User: The target is a bacterial dinitrogenase iron-molybdenum cofactor biosynthesis domain-containing protein.

Target sequence: MKKYFKVFYIMLFFTSLLFAEQKKDVNLTKSSCTIAVAAVEETANSQISEIAGKAPYYLIFDEKGILLQSIKNPAQNSRRNSSSLVVDFLVQESCKTVIAGKFGTKMQKQLKANNIQFYEHEGIAKEVLQSFTKK

Starting nanobody, numbered sequentially: QVQLQESGGGLVQAGGSLRLSCAASGYSFIFLIMGWYRQAPGKEREFVAAINYDGDTKYADSVKGRFTISRDNAKNTVYLQMNSLKPEDTAVYYCAAWRARSERPDYWGQGTQVTVSS

This is the structural model for those sequences.
């Protein structure tokens, strides 16, 4: 009985360790996009891009305003539906908020339908972002 | 919810060529990283090639110079051009896709068989 009980605990610990490793791997790739910023350049010092769907870059920030990733926007070169493609991307990345200079009416409708908050701003991405992360 | 469907596999003689296709459906294909893995019988699935959403490519050393990955964003399709095929390239080839921020594939196809005869 004691020997079997030890083997049972070792197996549970080993299973939990394997599960933790798999969870850790997922977590390394799954930090939530809290705020996405349409940008003209790939750094947090970038000017915010005027037109959301055609922005050269999207800057992905966490809830504390830390830049997680710069993404070159492949929808920029799309002849049609660039705003819809960007909204699909924001949904795919689970982004809660998006900031750009302007959002077209179709894009605003799609953002609302997907419960993504959107704000129109001009200025430097990290400076504008400070007002969203201090709240 | 990305669905991947491979095609273009088959039997080919050593030294020959094949072109694999993978059609993707679902969200924002143009923001996905697309790639190929392969699995020979009794072996683990191994990386072959990937192409980023901005067009950058990466290859396994065993296929460099012989295989070329490309993408057609208008058709939501990724391709693997396989030249100078060898018997050791015989495997099931799987299309894979990563979200932009993922480090390992989020989505897999069903696979297509490639058989290279000597």
């Amino acid at each position: 009985m004691k020997k079997y009980f030890k083997v049972f605990y070792i197996m549970l610990f080993f299973t939990s360790l394997l599960f933790a490793e798999q969870k850790k791997d997922v977590n390394l790739t799954k930090s939530s996009c809290t705020i996405a910023v349409a940008a003209v350049e790939e750094t947090a010092n970038s000017q915010i891009s005027e037109i959301a769907g055609k922005a050269p870059y999207y800057l992905i920030f966490d809830e504390k305003g830390i830049l997680l990733q710069s993404i070159k926007n492949p929808a920029q070169n799309s002849r049609r539906n660039s705003s819809s493609l960007v909204v699909d991307f924001l949904v795919q990345e689970s982004c809660k908020t998006v900031i750009a200079g302007k959002f077209g009416t179709k894009m605003q409708k799609q953002l609302k339908a997907n419960n993504i908050q959107f704000y129109e701003h001009e200025g430097i991405a990290k400076e504008v972002l400070q007002s969203f992360t201090k709240k | 919810q990305v669905q991947l469907q491979e095609s273009g596999g088959g039997l080919v003689q050593a030294g020959g060529s094949l072109r694999l296709s993978c059609a993707a459906s679902g969200y924002s294909f143009i923001f996905l990283i697309m790639g190929w893995y392969r699995q020979a019988p009794g072996k683990e699935r191994e990386f072959v090639a990937a192409i980023n959403y901005d067009g950058d490519t990466k290859y396994a050393d065993s296929v460099k110079g012989r295989f070329t990955i490309s993408r057609d964003n208008a058709k939501n399709t990724v391709y693997l051009q396989m030249n100078s095929l060898k018997p050791e390239d015989t495997a099931v080839y799987y299309c894979a896709a990563w979200r932009a921020r993922s480090e390992r594939p989020d989505y897999w196809g069903q696979g297509t068989q490639v058989t290279v005869s000597s």

All structures and binding outcomes here are predicted rather than measured.

Is the variant with F31W, Y53V and R101S a predicted improvement over the starting design?

Advisor: No, it is a predicted step backward. In the starting binder, Phe31 rests against the target's Pro74, Ala75, Leu85 and Phe89, Tyr53 lies on Ile71, and Arg101 forms a salt bridge with Glu93. The variant has no reliable pose, so no single replacement can be blamed. The starting design stays.

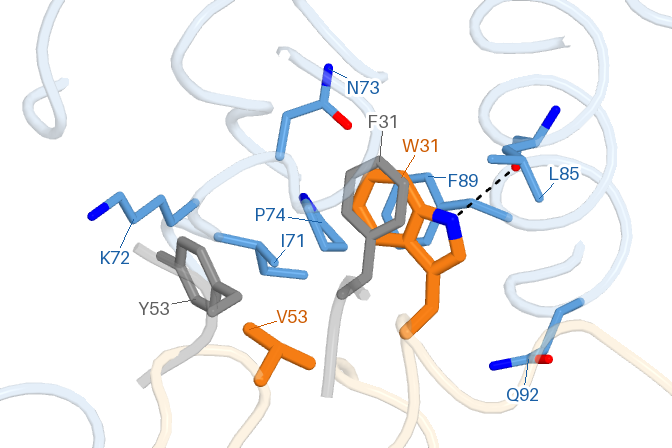
F31W and Y53V near the target's Ile71, Pro74 and Phe89, with old side chains gray, new ones orange and target residues blue. These views use one predicted model apiece and draw its polar contacts as dashes; only those that persist from model to model count as bonds in the text.

User: Can you tell me whether S28L, S102P and E103D together improve or worsen predicted binding?

Advisor: They worsen it. The binder's Ser28, in CDR1, hydrogen-bonds to the backbone of the target's Leu85, which a leucine side chain cannot do, and proline may constrain CDR3. Either could matter, but the variant cannot be placed with confidence, and it is dropped.

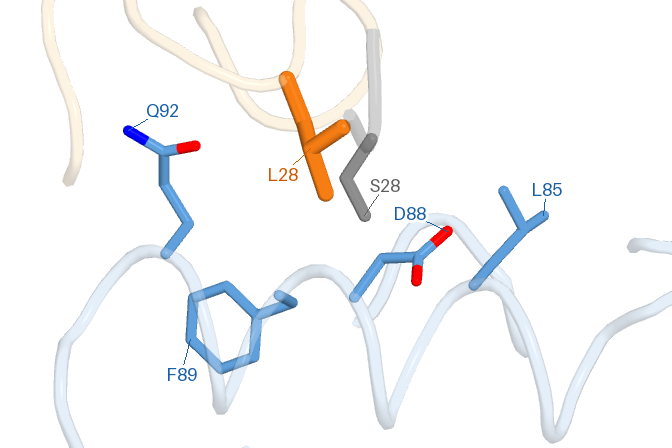
S28L with the target's Leu85, Asp88, Phe89 and Gln92.

User: Describe the change in predicted affinity from Y27M with R101S.

Advisor: Predicted affinity rises, and both are carried forward. The binder's Arg101 gives up its salt bridge with the target's Glu93 and its contacts with Ser31 and Ile60. In a shifted pose, Ser101 hydrogen-bonds to Glu93 through both backbone and side chain. Met27, like the tyrosine before it, only grazes the target. A small polar residue may suit Glu93, though the two replacements share the credit.

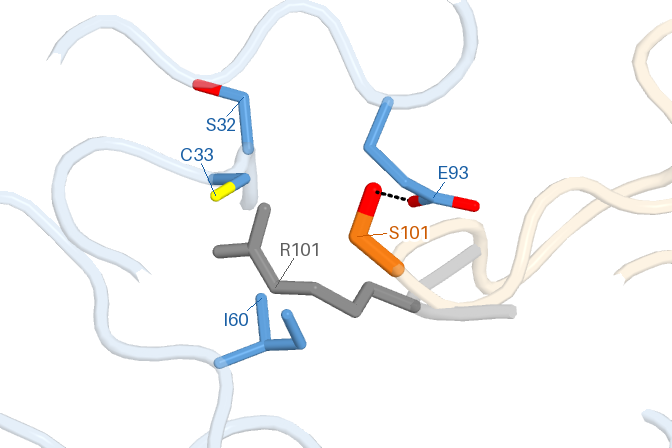
R101S with the target's Cys33, Ile60 and Glu93, the old binder laid onto the new pose.

User: Rate N52L with Y53D as positive, negative or null for predicted affinity.

Advisor: Strongly negative, most likely, so neither is kept. In CDR2, Asn52 has no stable contact, but Tyr53 covers the target's Ile71 and hydrogen-bonds to the backbone of Ser70. The variant yields no trustworthy pose. A charged aspartate is plausibly a poor partner for isoleucine, although Leu52 may contribute.

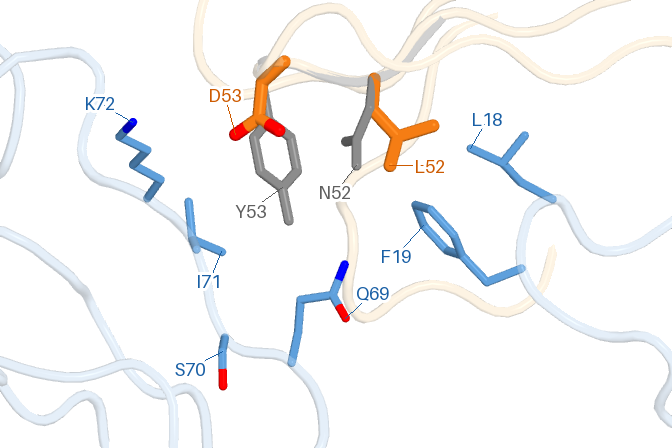
Y53D and N52L near the target's Ser70, Ile71 and Lys72, the variant laid onto the earlier design's pose.

User: Would F31W, W98T and E103L be a gain or a loss for binding?

Advisor: A predicted gain, and this becomes the best design so far. The binder's Phe31 touches the target's Ile71, Pro74, Ala75 and Phe89. As the pose shifts, Trp31 trades Ala75 for Asn73 and Val86 and adds a hydrogen bond to the backbone of Leu85. Neither Thr98 nor Leu103 makes a lasting contact. The larger ring with its NH donor is the likeliest explanation, though it is not isolated.

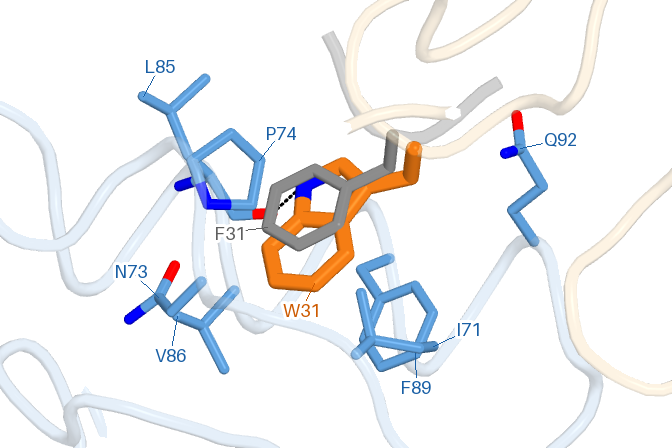
F31W among the target's Ile71, Asn73, Pro74, Leu85, Val86 and Phe89.

User: Is the Y53V variant predicted to bind worse than the best design so far?

Advisor: No, it is predicted to bind better, and Val53 stays. Both tyrosine and valine sit against the target's Ile71, while the pose moves and the binder's Ala100 loses its contact with that residue. The contacts do not explain the gain, though a compact hydrophobic group may fit this strand more easily. The design now includes all three replacements from the first variant, so their effect evidently depends on the surrounding sequence.

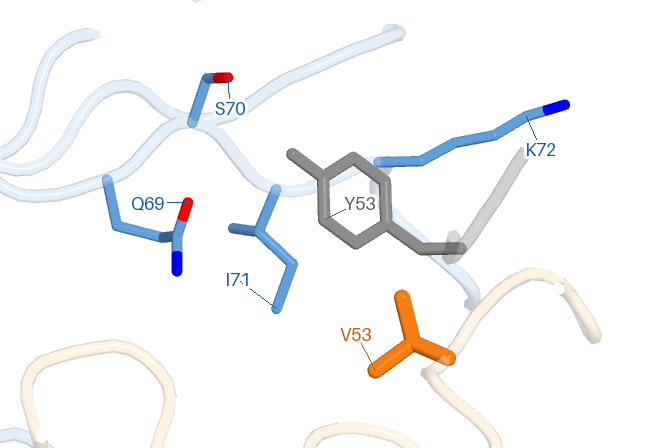
Y53V beside the target's Gln69, Ser70, Ile71 and Lys72.

User: Is the variant with I33L and L103R an expected improvement over the best design so far?

Advisor: Yes, a predicted improvement, and both are carried forward. Binder position 33 has no consistent target contact with either side chain, and Arg103 merely brushes the target's Ser31, where leucine had no regular partner. The pose shifts, but the contacts offer no clear reason for the gain.

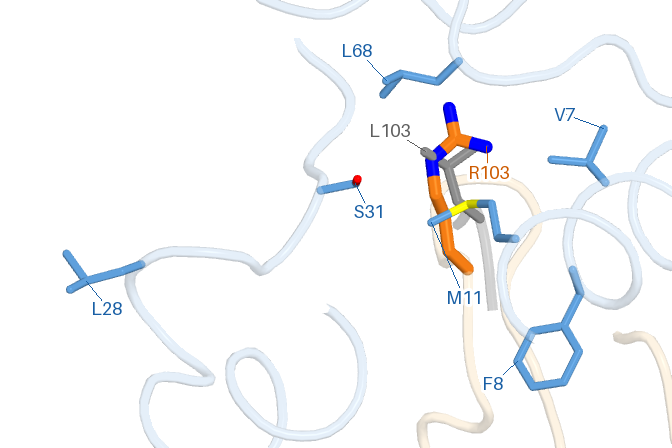
L103R with the target's Leu28, Ser31 and Leu68.

User: Do R103T and R104E improve or worsen modelled binding?

Advisor: Neither; the pair looks neutral and is not kept. The binder's Arg103 skims the target's Ser31, and Arg104 skims Phe19, Lys23 and Val26. Their replacements make equally faint contact, Thr103 with Leu28 and Glu104 with Lys30. This stretch of CDR3 seems not to need its positive charges.

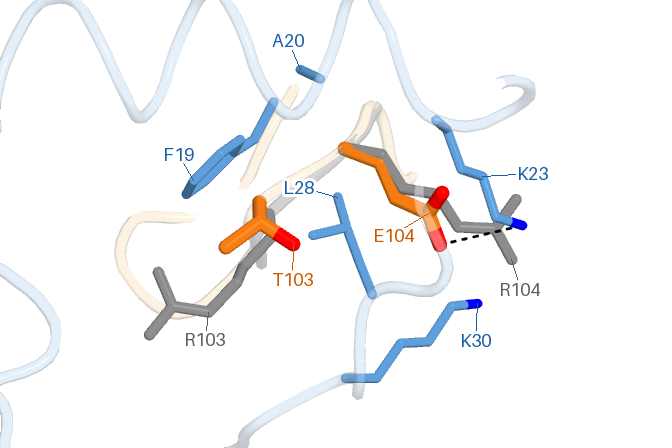
R104E and R103T near the target's Phe19, Lys23, Leu28 and Lys30, the old binder laid onto the new pose.

User: What happens to predicted affinity with L33I and R103D?

Advisor: Predicted affinity falls sharply, so the best design so far stands. The binder's Ile33, like Leu33, has no steady partner, and Asp103 loses the light touch on the target's Ser31. The pose shifts, and the binder's Arg99 loses its hydrogen bond to the backbone of the target's Gln92. The harm appears indirect and could come from either replacement.

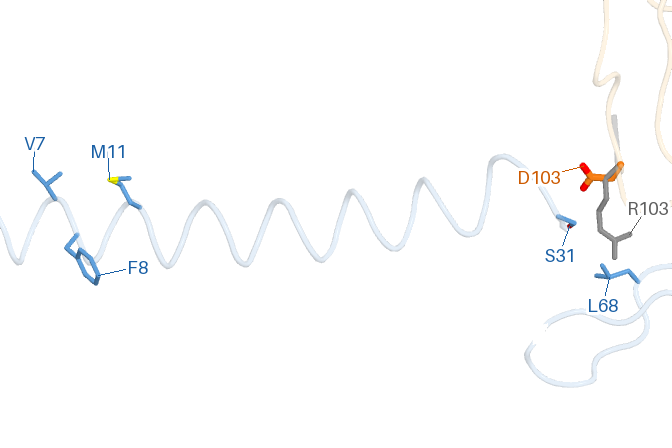
R103D with the target's Met11, Ser31 and Leu68.

User: How would you rate L33I, V53Y and R103T for predicted affinity: positive, negative or null?

Advisor: Strongly negative, most likely, and all are discarded. The binder's Tyr53 still meets the target's Ile71, Ile33 grazes Gln69, and Thr103 makes no stable contact. Elsewhere, the binder's Ser28 leaves Asp88 and Arg99 again loses its bond to Gln92. Restoring tyrosine undoes an earlier gain, but Ile33 is common to this large drop and the previous one. Its branching near the backbone might disturb CDR1.

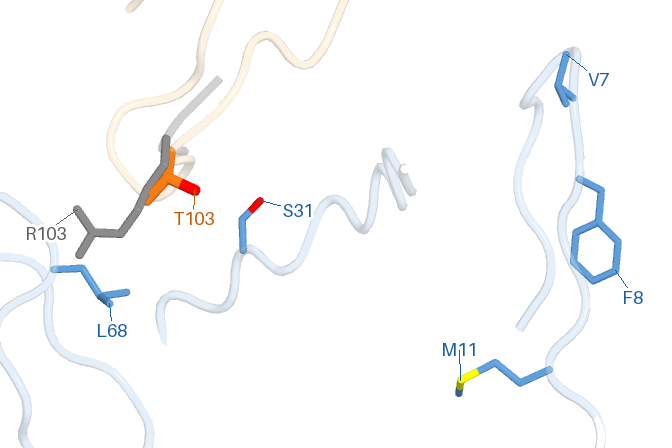
R103T with the target's Met11, Ser31 and Leu68.

User: Would S28R with D54G be a gain or a loss?

Advisor: A predicted loss, so neither is adopted. The binder's Arg28 keeps serine's backbone hydrogen bond to the target's Gln92 and adds a salt bridge with Asp88. However, Gly54 gives up aspartate's contact with the target's Lys72. In the shifted pose, the binder's Val53 reaches Pro74, but Leu32 and Arg99 lose their packing and hydrogen bond, respectively, with Gln92. The new salt bridge apparently does not make up for these losses.

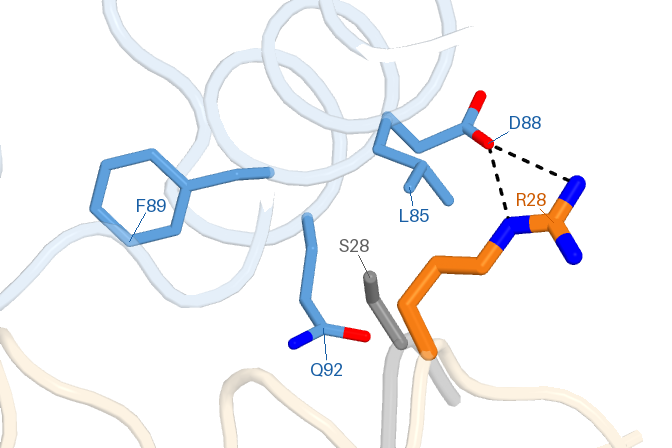
S28R with the target's Leu85, Asp88, Phe89 and Gln92.

User: Is the variant with S28V, W31F and S102A expected to bind worse than the best design so far?

Advisor: Yes, it is predicted to be worse and is set aside. The binder's Val28 preserves serine's contacts, and Ala102 only brushes the target. Phe31 touches the target's Ala75 and Leu85 but loses tryptophan's contacts with Ile71, Asn73 and Val86, along with the hydrogen bond to Leu85. The binder's Arg99 also switches its bond from Gln92 to the target's Ser31. This supports tryptophan at 31 without proving it responsible.

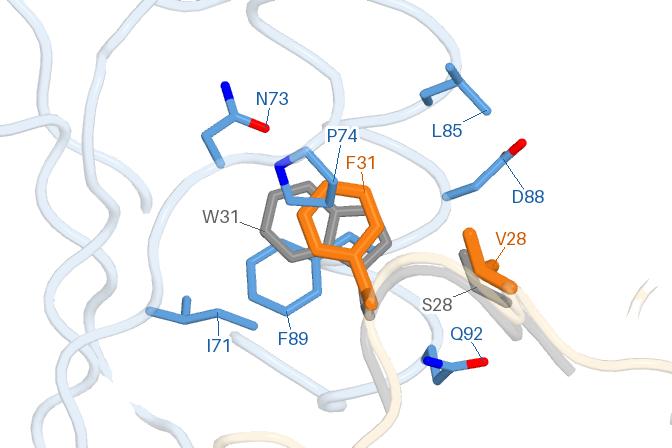
W31F and S28V with the target's Ile71, Asn73, Pro74, Leu85, Asp88 and Phe89.

User: Is D56V a predicted improvement over the best design so far?

Advisor: No, it is predicted to be on par, and Asp56 remains. Neither side chain at this CDR2 position holds a contact with the target, which probably explains why removing the charge matters little, even though the pose moves.

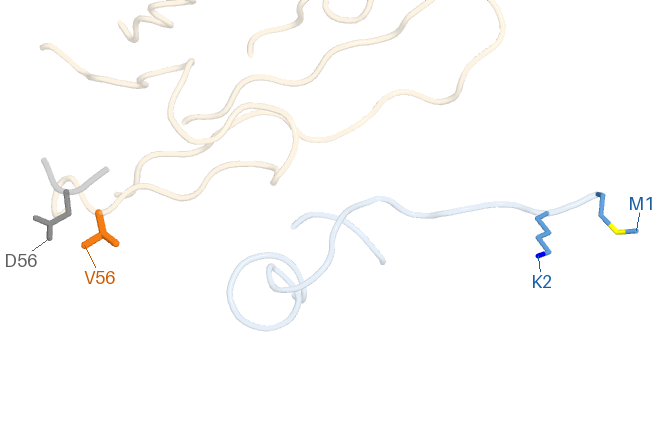
D56V with the target's Met1 and Lys2.

User: Can you tell me whether L33F improves or worsens predicted binding?

Advisor: Neither; it looks neutral, so Leu33 is retained. The binder's Phe33 reaches the target's Phe14, Gln69 and Ile71, where leucine has no regular contact. The pose also shifts, and the extra packing brings no predicted benefit. There seems to be room for a ring here but no need for one.

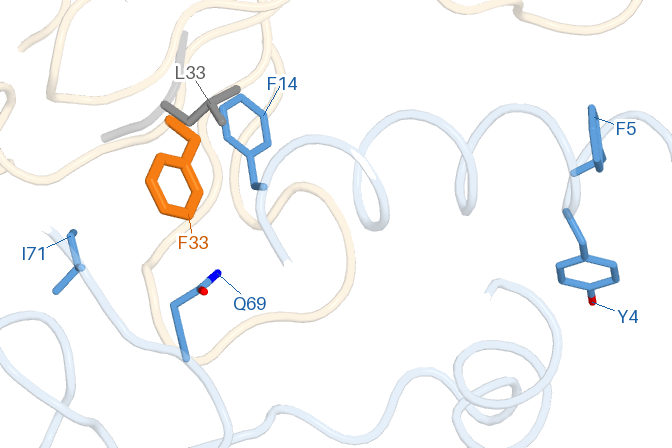
L33F with the target's Phe14, Gln69 and Ile71.

User: Describe the change in predicted affinity from I30Y, A50R and V53N.

Advisor: Predicted affinity falls, and the variant is dropped. The binder's Tyr30 contacts the target's Pro74 and Leu85 as isoleucine does, and position 50 remains without a steady partner. Asn53 stays on Ile71 and adds a hydrogen bond to the backbone of Lys72, while the binder's Asp54 gains a salt bridge with that lysine. Yet the pose shifts and Arg99 loses its bond to Gln92. The added polar contacts seem not to compensate, though the cause is not isolated.

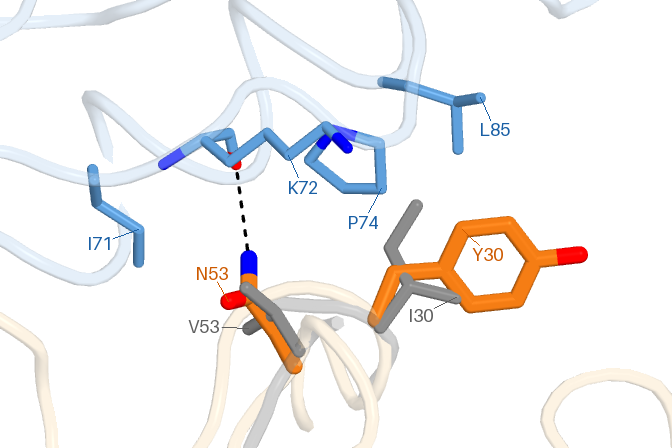
V53N and I30Y with the target's Ile71, Lys72, Pro74 and Leu85.

User: Which design is best overall?

Advisor: The one reached with I33L and L103R. It differs from the start by Y27M, F31W, I33L, Y53V, W98T, R101S and E103R, and is predicted to bind far better, with a confidently modelled interface.

Final sequence: QVQLQESGGGLVQAGGSLRLSCAASGMSFIWLLMGWYRQAPGKEREFVAAINVDGDTKYADSVKGRFTISRDNAKNTVYLQMNSLKPEDTAVYYCAATRASSRRPDYWGQGTQVTVSS

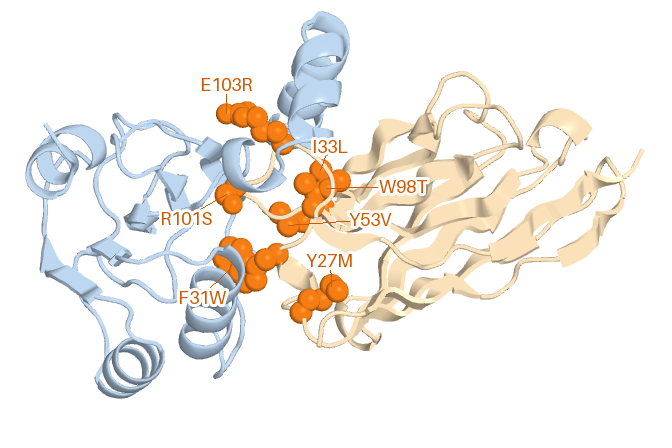
The final complex, with the target pale blue, the binder pale orange and side chains that differ from the start as orange spheres.

User: What does this target want from a binder?

Advisor: The predictions favor hydrophobic coverage of the patch formed by the target's Ile71, Pro74, Leu85, Val86 and Phe89. On the binder, that means tryptophan at 31, with its hydrogen bond to the Leu85 backbone, supported by Ile30 and Ala100. At 53, compact valine is preferred to tyrosine, with Asp54 alongside against the target's Lys72.

They also favor hydrogen bonds to the helix bearing the target's Gln92 and Glu93. The binder's Ser28 and Arg99 bond to Gln92, with Leu32 packed against it, while Ala100 and a small polar Ser101 bond to Glu93. Every variant reported to lose Arg99's bond to Gln92 is predicted to bind worse, although that may be a symptom of a poorer pose.

Binder positions 56 and 104 appear tolerant, and 33 accepts leucine or phenylalanine. The predictions argue against returning to isoleucine at 33 or phenylalanine at 31, and against aspartate or asparagine at 53, though each was tried alongside other replacements. An added salt bridge or extra packing is not enough to expect tighter binding, especially when the hold on Gln92 weakens.